# Editing a minibinder against a DUF4158 domain protein

The target was a DUF4158 domain-containing protein from Actinomycetes, possibly a single domain of it. Its site was a mostly helical surface where charged side chains, particularly arginines, lay beside small nonpolar patches.

Target sequence: MARLRSFPEIGRVELIRHFTLTDADEAFLRKFRTGRNLFGAAVQLCALPWLGYVPDDVSSAPAAAVGRLSQCLGVPMGELRDYGARSQTRTDHLREIAAYAGWRCAAGTMSSSPSRCGA

Starting minibinder, 90 residues: SEEATLEFRYNVSIIARRLERRGKSAKKLLRALYRFGRKFLKENPDVSEKEIKKIIKSRVKFIMKHRGEYPNDYEGEEDEFEEYLEDDDQ

The predicted pose of the binder on its target:
Amino acid sequence: MARLRSFPEIGRVELIRHFTLTDADEAFLRKFRTGRNLFGAAVQLCALPWLGYVPDDVSSAPAAAVGRLSQCLGVPMGELRDYGARSQTRTDHLREIAAYAGWRCAAGTMSSSPSRCGA
Amino acid sequence: SEEATLEFRYNVSIIARRLERRGKSAKKLLRALYRFGRKFLKENPDVSEKEIKKIIKSRVKFIMKHRGEYPNDYEGEEDEFEEYLEDDDQ
Repeated sequence: MARLRSFPEIGRVELIRHFTLTDADEAFLRKFRTGRNLFGAAVQLCALPWLGYVPDDVSSAPAAAVGRLSQCLGVPMGELRDYGARSQTRTDHLREIAAYAGWRCAAGTMSSSPSRCGA
Repeated sequence: SEEATLEFRYNVSIIARRLERRGKSAKKLLRALYRFGRKFLKENPDVSEKEIKKIIKSRVKFIMKHRGEYPNDYEGEEDEFEEYLEDDDQ
């Protein structure tokens, strides 16, 4: 479906709620060594709890979301352009990200502290 | 609100990274900002996330003025924070 390939528009509330990385999120993301992979993984990590899935064309992420993550991570916005267009790498990254996101939510539930998936 | 809290954390994290890139420590400034933020947001639940950047900028100026009399307590300058925070506005 075309909807699953590209990102929808984002409102300001969703932008702030889902595209604000925690310290733990950033620590996890640093395993991705290149700026391109770090940035693409960050977009996927934030998109998953927002949409319940990650669109195939990660580089189609809304400009506001890309800019917000670029500032937070210190990575130029242009690095996302070539992320994962045909790469098995994108799929492998998503598997790791989904496992992390599930663990983050489960750990928060068990500690009785609320967890913010994707935040 | 939750959005204002998240926007506050986001802006403070940008300040922290900018100082780290310049080789500066601002642990006292960041701690003061987080303490202020918790109290301010609790006391002002209706504040919009759009005003958070201005509130942080104003608080940074206040902290620097009152603790800048002891220069070894802070290594960042308010102009550096202001310029960095405005890059997102285009």

The binder initially met this site mainly through helix 1, which reached target residues including I16, R17, E26, R68 and C72. Each round edited the parent, meaning the best design so far. All structures and binding effects described here were predicted by computation, and none is an experimental finding.

Round 1. The edits were E to R at position 7 in helix 1 and K to E at position 50 in helix 3. Binder E7 had formed a salt bridge with target R68, while K50 lay against target R12. The pair was predicted to be strongly deleterious, and the parent was kept. No reliable binding arrangement emerged, plausibly in part because an attractive charge pair became two facing arginines.

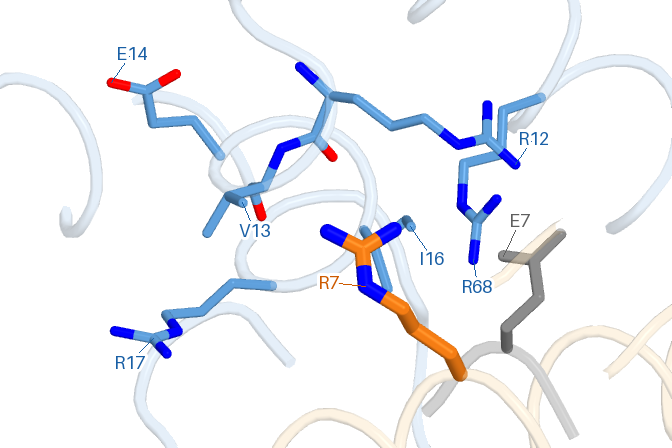
E to R at position 7, overlaid on the parent's pose near target R12, I16 and R68, with the old side chain gray, the new one orange and target residues blue. The close-ups each come from a single predicted structure, whose polar contacts are dashed; the description keeps to bonds found in a majority of the models.

Round 2. This round combined S to A at position 13, R to Y at position 17 and D to G at position 87. Binder R17 had paired with target E26 and hydrogen-bonded to the target's C72 backbone, close to the like-charged R30. Binder S13 had grazed C72, and D87 in helix 4 had no regular partner. The modelled interface deteriorated sharply, leaving the binder's placement uncertain. Tyrosine removed a possible repulsion, but losing the salt bridge may have mattered more.

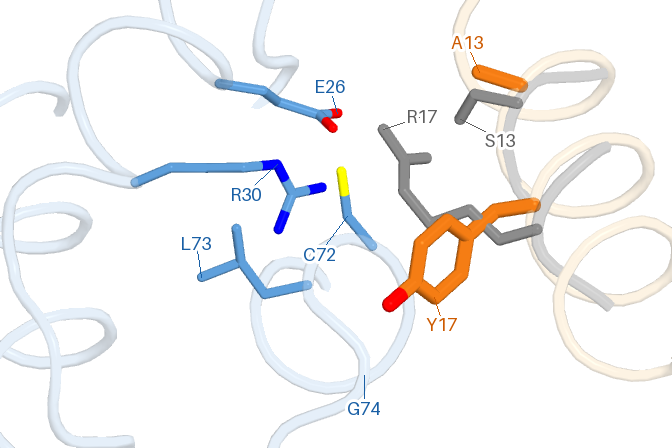
R to Y at position 17 and S to A at position 13, overlaid on the parent near target E26, R30 and C72.

Round 3. Helix 1 received E to I at position 2 and R to F at position 9. Binder E2 had formed a salt bridge with target R17, and R9 had brushed target T22 and D23. The edits were computed to be highly unfavorable. The binder could not be placed confidently, perhaps because two hydrophobic side chains suited these polar neighbors poorly.

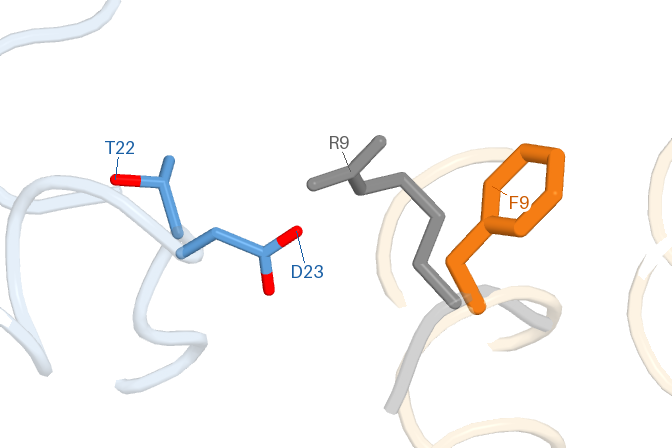
R to F at position 9, overlaid on the parent beside target T22 and D23.

Round 4. Next came E to D at position 7 and Y to E at position 10. Binder E7 had paired with target R68, while Y10 rested on target R68 and C72 and hydrogen-bonded to the R68 backbone. The pair was predicted to destabilize the complex severely. There was no dependable structure to inspect, but glutamate probably could not replace the broad packing surface of a ring, and the shorter acid at position 7 may also have contributed.

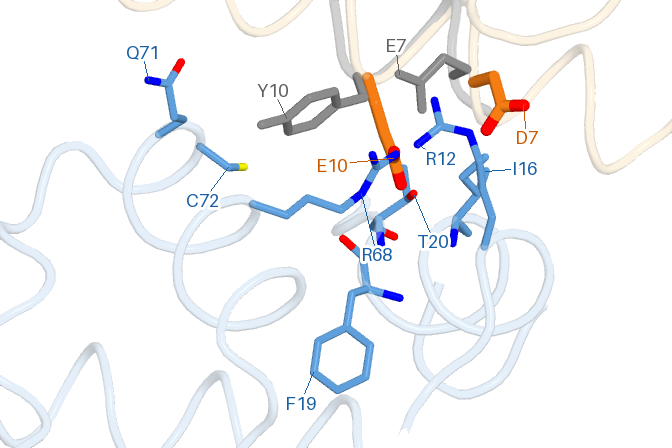
Y to E at position 10 and E to D at position 7, overlaid on the parent near target R68 and C72.

Round 5. The edits were Y to V at position 10 and R to K at position 17. The tyrosine had covered target R68 and C72, and the arginine had engaged target E26 and the C72 backbone. Together they were expected to hurt greatly, and no clear bound arrangement was found. Valine may have been too small, and lysine keeps the charge but lacks arginine's spread of hydrogen-bond donors.

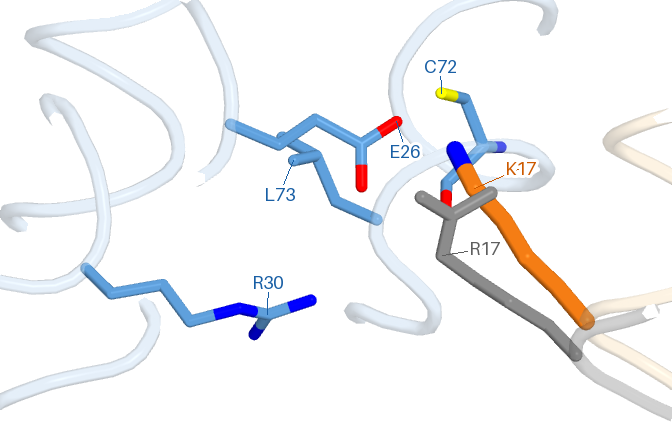
R to K at position 17, overlaid on the parent near target E26, R30 and C72.

Round 6. E to K at position 7 accompanied R to F at position 21. Of these helix 1 residues, only E7 had a consistent partner, target R68. The result was computed to be very unfavorable, with the binder's position unresolved. As in round 1, a positive charge facing R68 was a likely contributor.

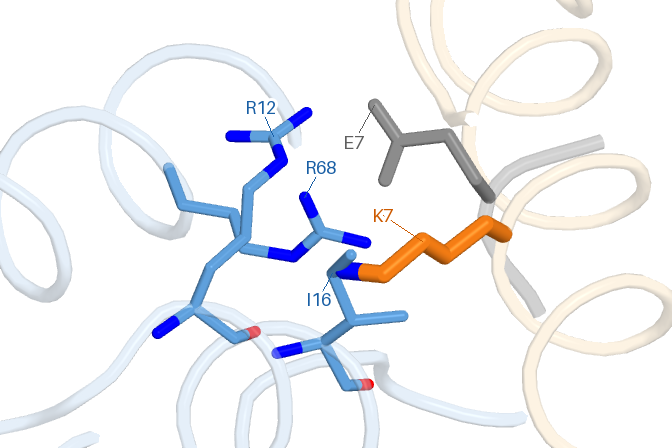
E to K at position 7, overlaid on the parent near target R12, I16 and R68.

Round 7. This variant carried R to A at position 9 and E to T at position 49. Binder R9 had only skimmed target T22 and D23, whereas E49 in helix 3 had paired with target R12 and leaned on I16. The modelled interface deteriorated greatly, and no trustworthy placement remained. Removing the acid opposite R12 could explain this, although the two edits were not separated.

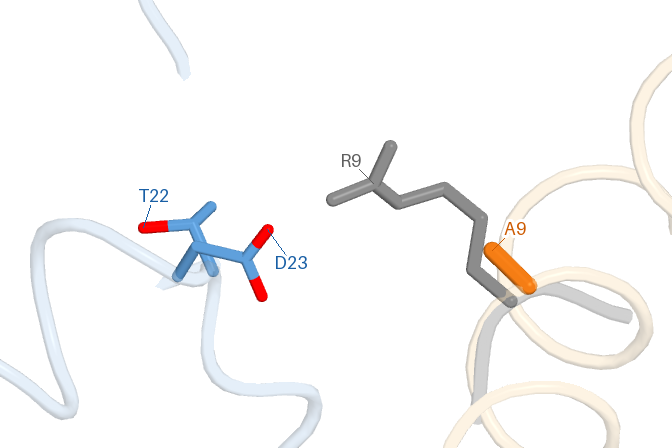
R to A at position 9, overlaid on the parent beside target T22 and D23.

Round 8. Helix 1 took L to Q at position 6, E to W at position 7 and I to L at position 14. On the target, the leucine had touched I16 and T20, the glutamate R68 and the isoleucine Q71. The combination was predicted to be severely deleterious. Its contacts could not be assigned with confidence, but making a packing residue polar while replacing an acid with a bulky ring probably spoiled the fit.

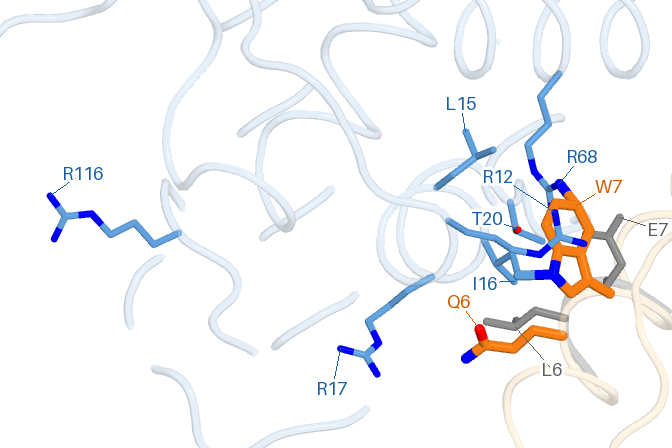
L to Q at position 6 and E to W at position 7, with target I16, T20 and R68.

Round 9. The edits were E to Y at position 2, E to Q at position 3 and E to L at position 49. Binder E2 and E3 had paired with target R17, and E49 with target R12. Both E3 and E49 had also touched target I16. The set was expected to hurt badly and gave no convincing complex. Withdrawing these negative charges together from an arginine-rich surface was the likely cost.

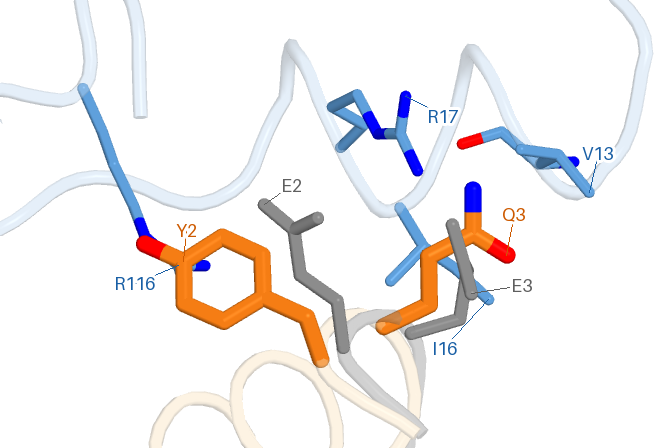
E to Q at position 3 and E to Y at position 2, overlaid on the parent near target V13, I16 and R17.

Round 10. I to V at position 14 came with H to Q at position 66 in helix 3 and E to N at position 83 in helix 4. Only I14 had consistently touched the target, at Q71. The edits were computed to be favorable, and this design became the parent. Binder V14 met target Q71 and C72, and binder R17 gained packing against target L73, while E49 lost contact with target I16 and K50 with target R12. The smaller valine may have let helix 1 settle differently, though its contribution was not isolated.

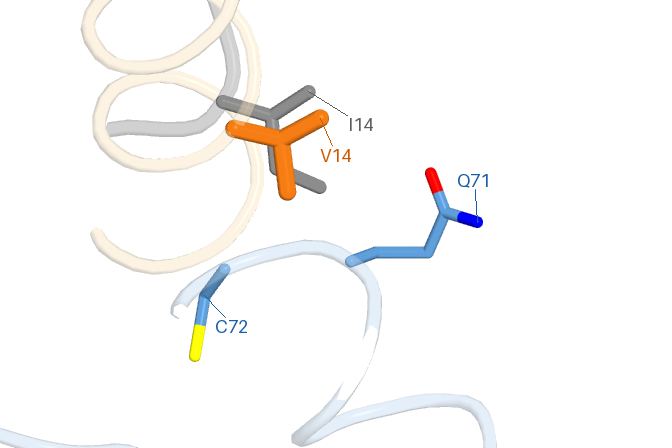
I to V at position 14, with target Q71 and C72.

Round 11. The edits were R to K at position 21 in helix 1 and L to I at position 29 in helix 2. Neither old residue had a lasting target contact. The pair was predicted to stabilize the complex greatly and was carried forward. The new residues also lacked steady partners, but helix 3 engaged target D23, through a hydrogen bond from S58 and a salt bridge and backbone hydrogen bond from R59. Binder Y10 lost its hydrogen bond to the target's R68 backbone. A shift in helix packing was possible, but contacts at the edited positions did not explain the gain.

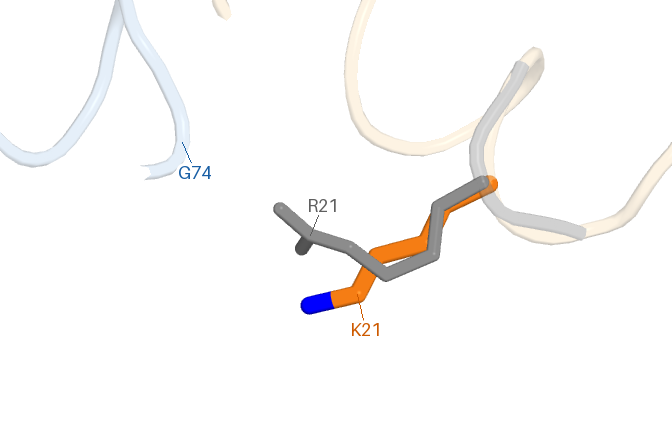
R to K at position 21, with target G74.

Round 12. E to Q at position 7 was paired with V to S at position 14. Binder E7 had lain against target I16 and bridged to R68, while V14 had touched target Q71 and C72. The modelled interface deteriorated steeply, with no reliable placement. Glutamine preserves size without charge, and serine offers little nonpolar surface, so either loss could have been responsible.

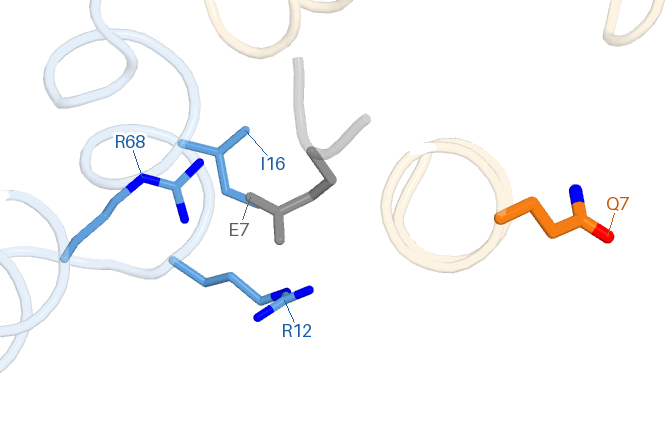
E to Q at position 7, overlaid on the parent near target R12, I16 and R68.

Round 13. This round joined E to A at position 7, Y to V at position 10 and R to K at position 17. On the target, the glutamate had contacted I16 and R68, the tyrosine R68 and C72, and the arginine E26, C72, L73 and G74. The variant was computed to be strongly unfavorable and could not be positioned with confidence. It repeated round 5's edits and also removed a salt bridge, probably weakening the grip along helix 1.

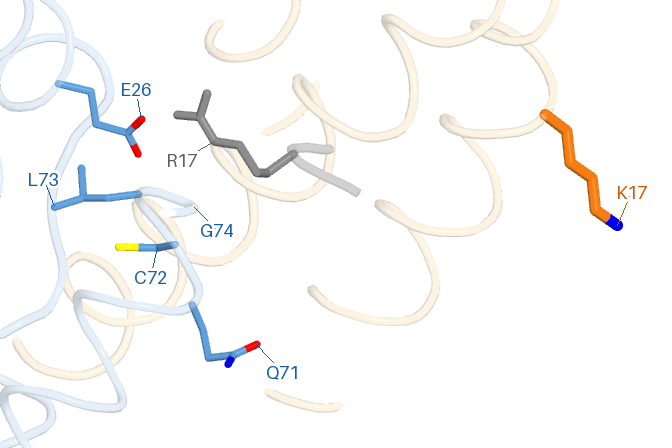
R to K at position 17, overlaid on the parent near target E26, C72, L73 and G74.

Round 14. The edits were E to D at position 7 and R to H at position 59. Binder E7 had contacted target I16 and R68, and R59 had formed salt bridges with target D23 and E26. A large destabilization of the complex was predicted. Binder D7 kept both partners and added a salt bridge to target R12, and Y10 regained its hydrogen bond, but H59 offered only a hydrogen bond to D23. Histidine is shorter than arginine and mostly uncharged, so the loss at this acidic patch may have outweighed the gains.

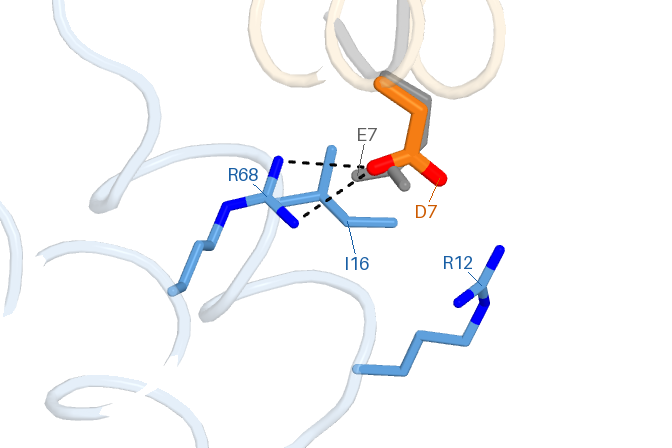
E to D at position 7, with target R12, I16 and R68.

Round 15. V to I at position 14 was combined with S to G at position 58. The valine had touched target Q71 and C72, and the serine had hydrogen-bonded to target D23. The pair was predicted to be roughly neutral, so the parent stayed. Binder I14 touched only Q71, G58 scarcely reached D23, and packing lapsed between binder R17 and target G74 and between binder F62 and target E26. Neither the valine nor the serine's hydrogen bond therefore seemed essential.

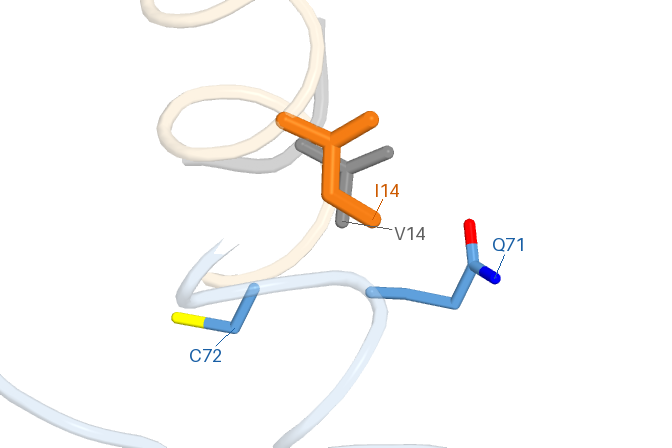
V to I at position 14, with target Q71 and C72.

Round 16. Next were L to Y at position 6 and F to Y at position 62. Binder L6 had rested on target I16 and T20, and F62 in helix 3 on target D23, E26 and A27. The edits were expected to make little difference and were not kept. Binder Y6 lay against target I16 and R17, while Y62 retained its predecessor's partners. Binder R9 gained contact with target T22, and binder R17 lost target G74. Tyrosine apparently supplied adequate packing at both positions.

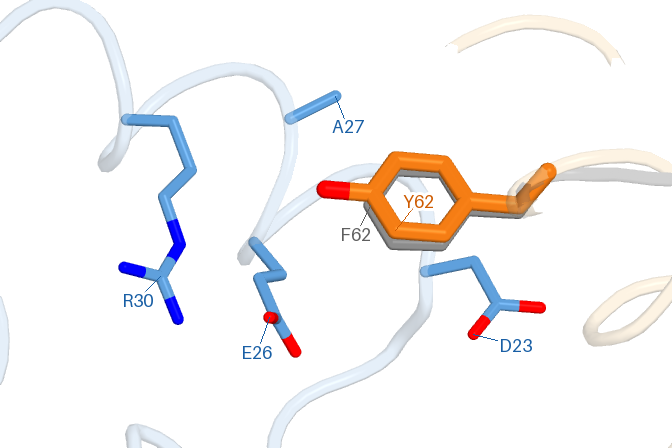
F to Y at position 62, with target D23, E26, A27 and R30.

Round 17. The edits were E to I at position 3 and L to A at position 30. Binder E3 had formed a salt bridge with target R17, while L30 in helix 2 had no regular target partner. The modelled interface improved, and both edits entered the parent. Binder I3 packed against target I16, E2 gained contact with target P114 and R9 with target T22, while A30 made no steady contact. Nonpolar packing may have been worth more here than the salt bridge, since E2 still paired with target R17, but an indirect effect of A30 remained possible.

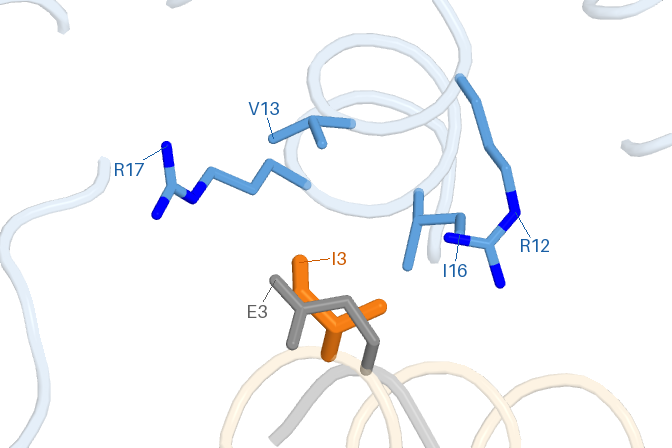
E to I at position 3, with target V13, I16 and R17.

Round 18. This variant carried R to K at position 18, K to E at position 42 and N to E at position 72, in binder helices 1, 2 and 4. The arginine had grazed target Q71, and the others had no persistent contact. The set was predicted to be about neutral, and the parent was retained. Binder K18 still only brushed Q71, and E2 lost contact with target P114. Extra negative charge outside the interface seemed to offer little.

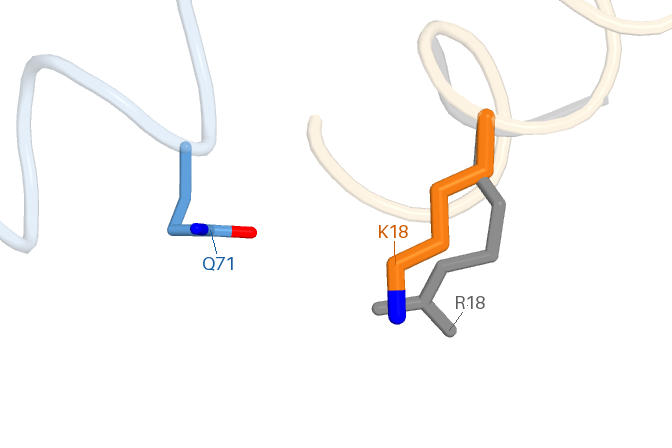
R to K at position 18, with target Q71.

The best design came from round 17 and was computed to be far more favorable than the start, with a confidently predicted interface. It carried V14, Q66 and N83 from round 10, K21 and I29 from round 11, and I3 and A30 from round 17.

Final sequence: SEIATLEFRYNVSVIARRLEKRGKSAKKIARALYRFGRKFLKENPDVSEKEIKKIIKSRVKFIMKQRGEYPNDYEGEEDEFENYLEDDDQ

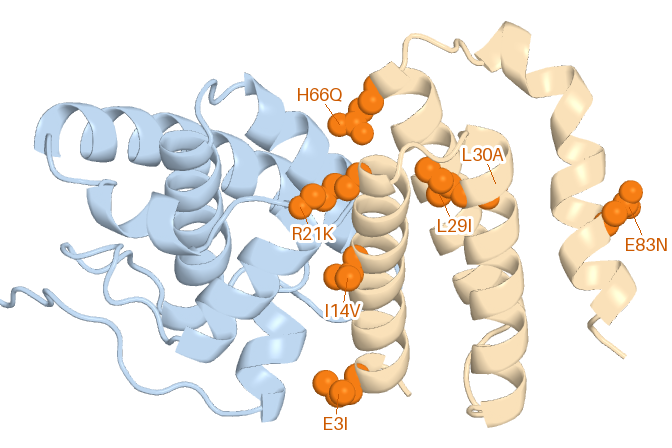
The final complex, with the target pale blue, the binder pale orange and side chains that differ from the start as orange spheres.

The predictions favored a helix 1 that combined acids with packing residues. Binder E2 and E7 paired with target R17 and R68, respectively, while nonpolar I3 and L6 covered target I16, with tyrosine tolerated at position 6. An aromatic Y10 lay across target R68 and C72, valine or isoleucine at position 14 met target Q71, and binder R17 reached target L73 and G74. Binder R9 rested on target T20 and T22. On helix 3, the predictions favored arginine at position 59 against target D23 and E26, supported by an aromatic ring at position 62, whereas S58 appeared dispensable.

The predictions disfavored variants that neutralized or reversed the charge at binder position 7, removed the acid at position 2, lost the ring at position 10, made positions 6 or 14 small or flexible and polar, or replaced arginine at positions 9, 17 or 59. Because every round combined edits, these preferences remained inferences about individual positions. Residues without steady target contacts also deserved attention, since the largest predicted gain came from two conservative edits at such positions.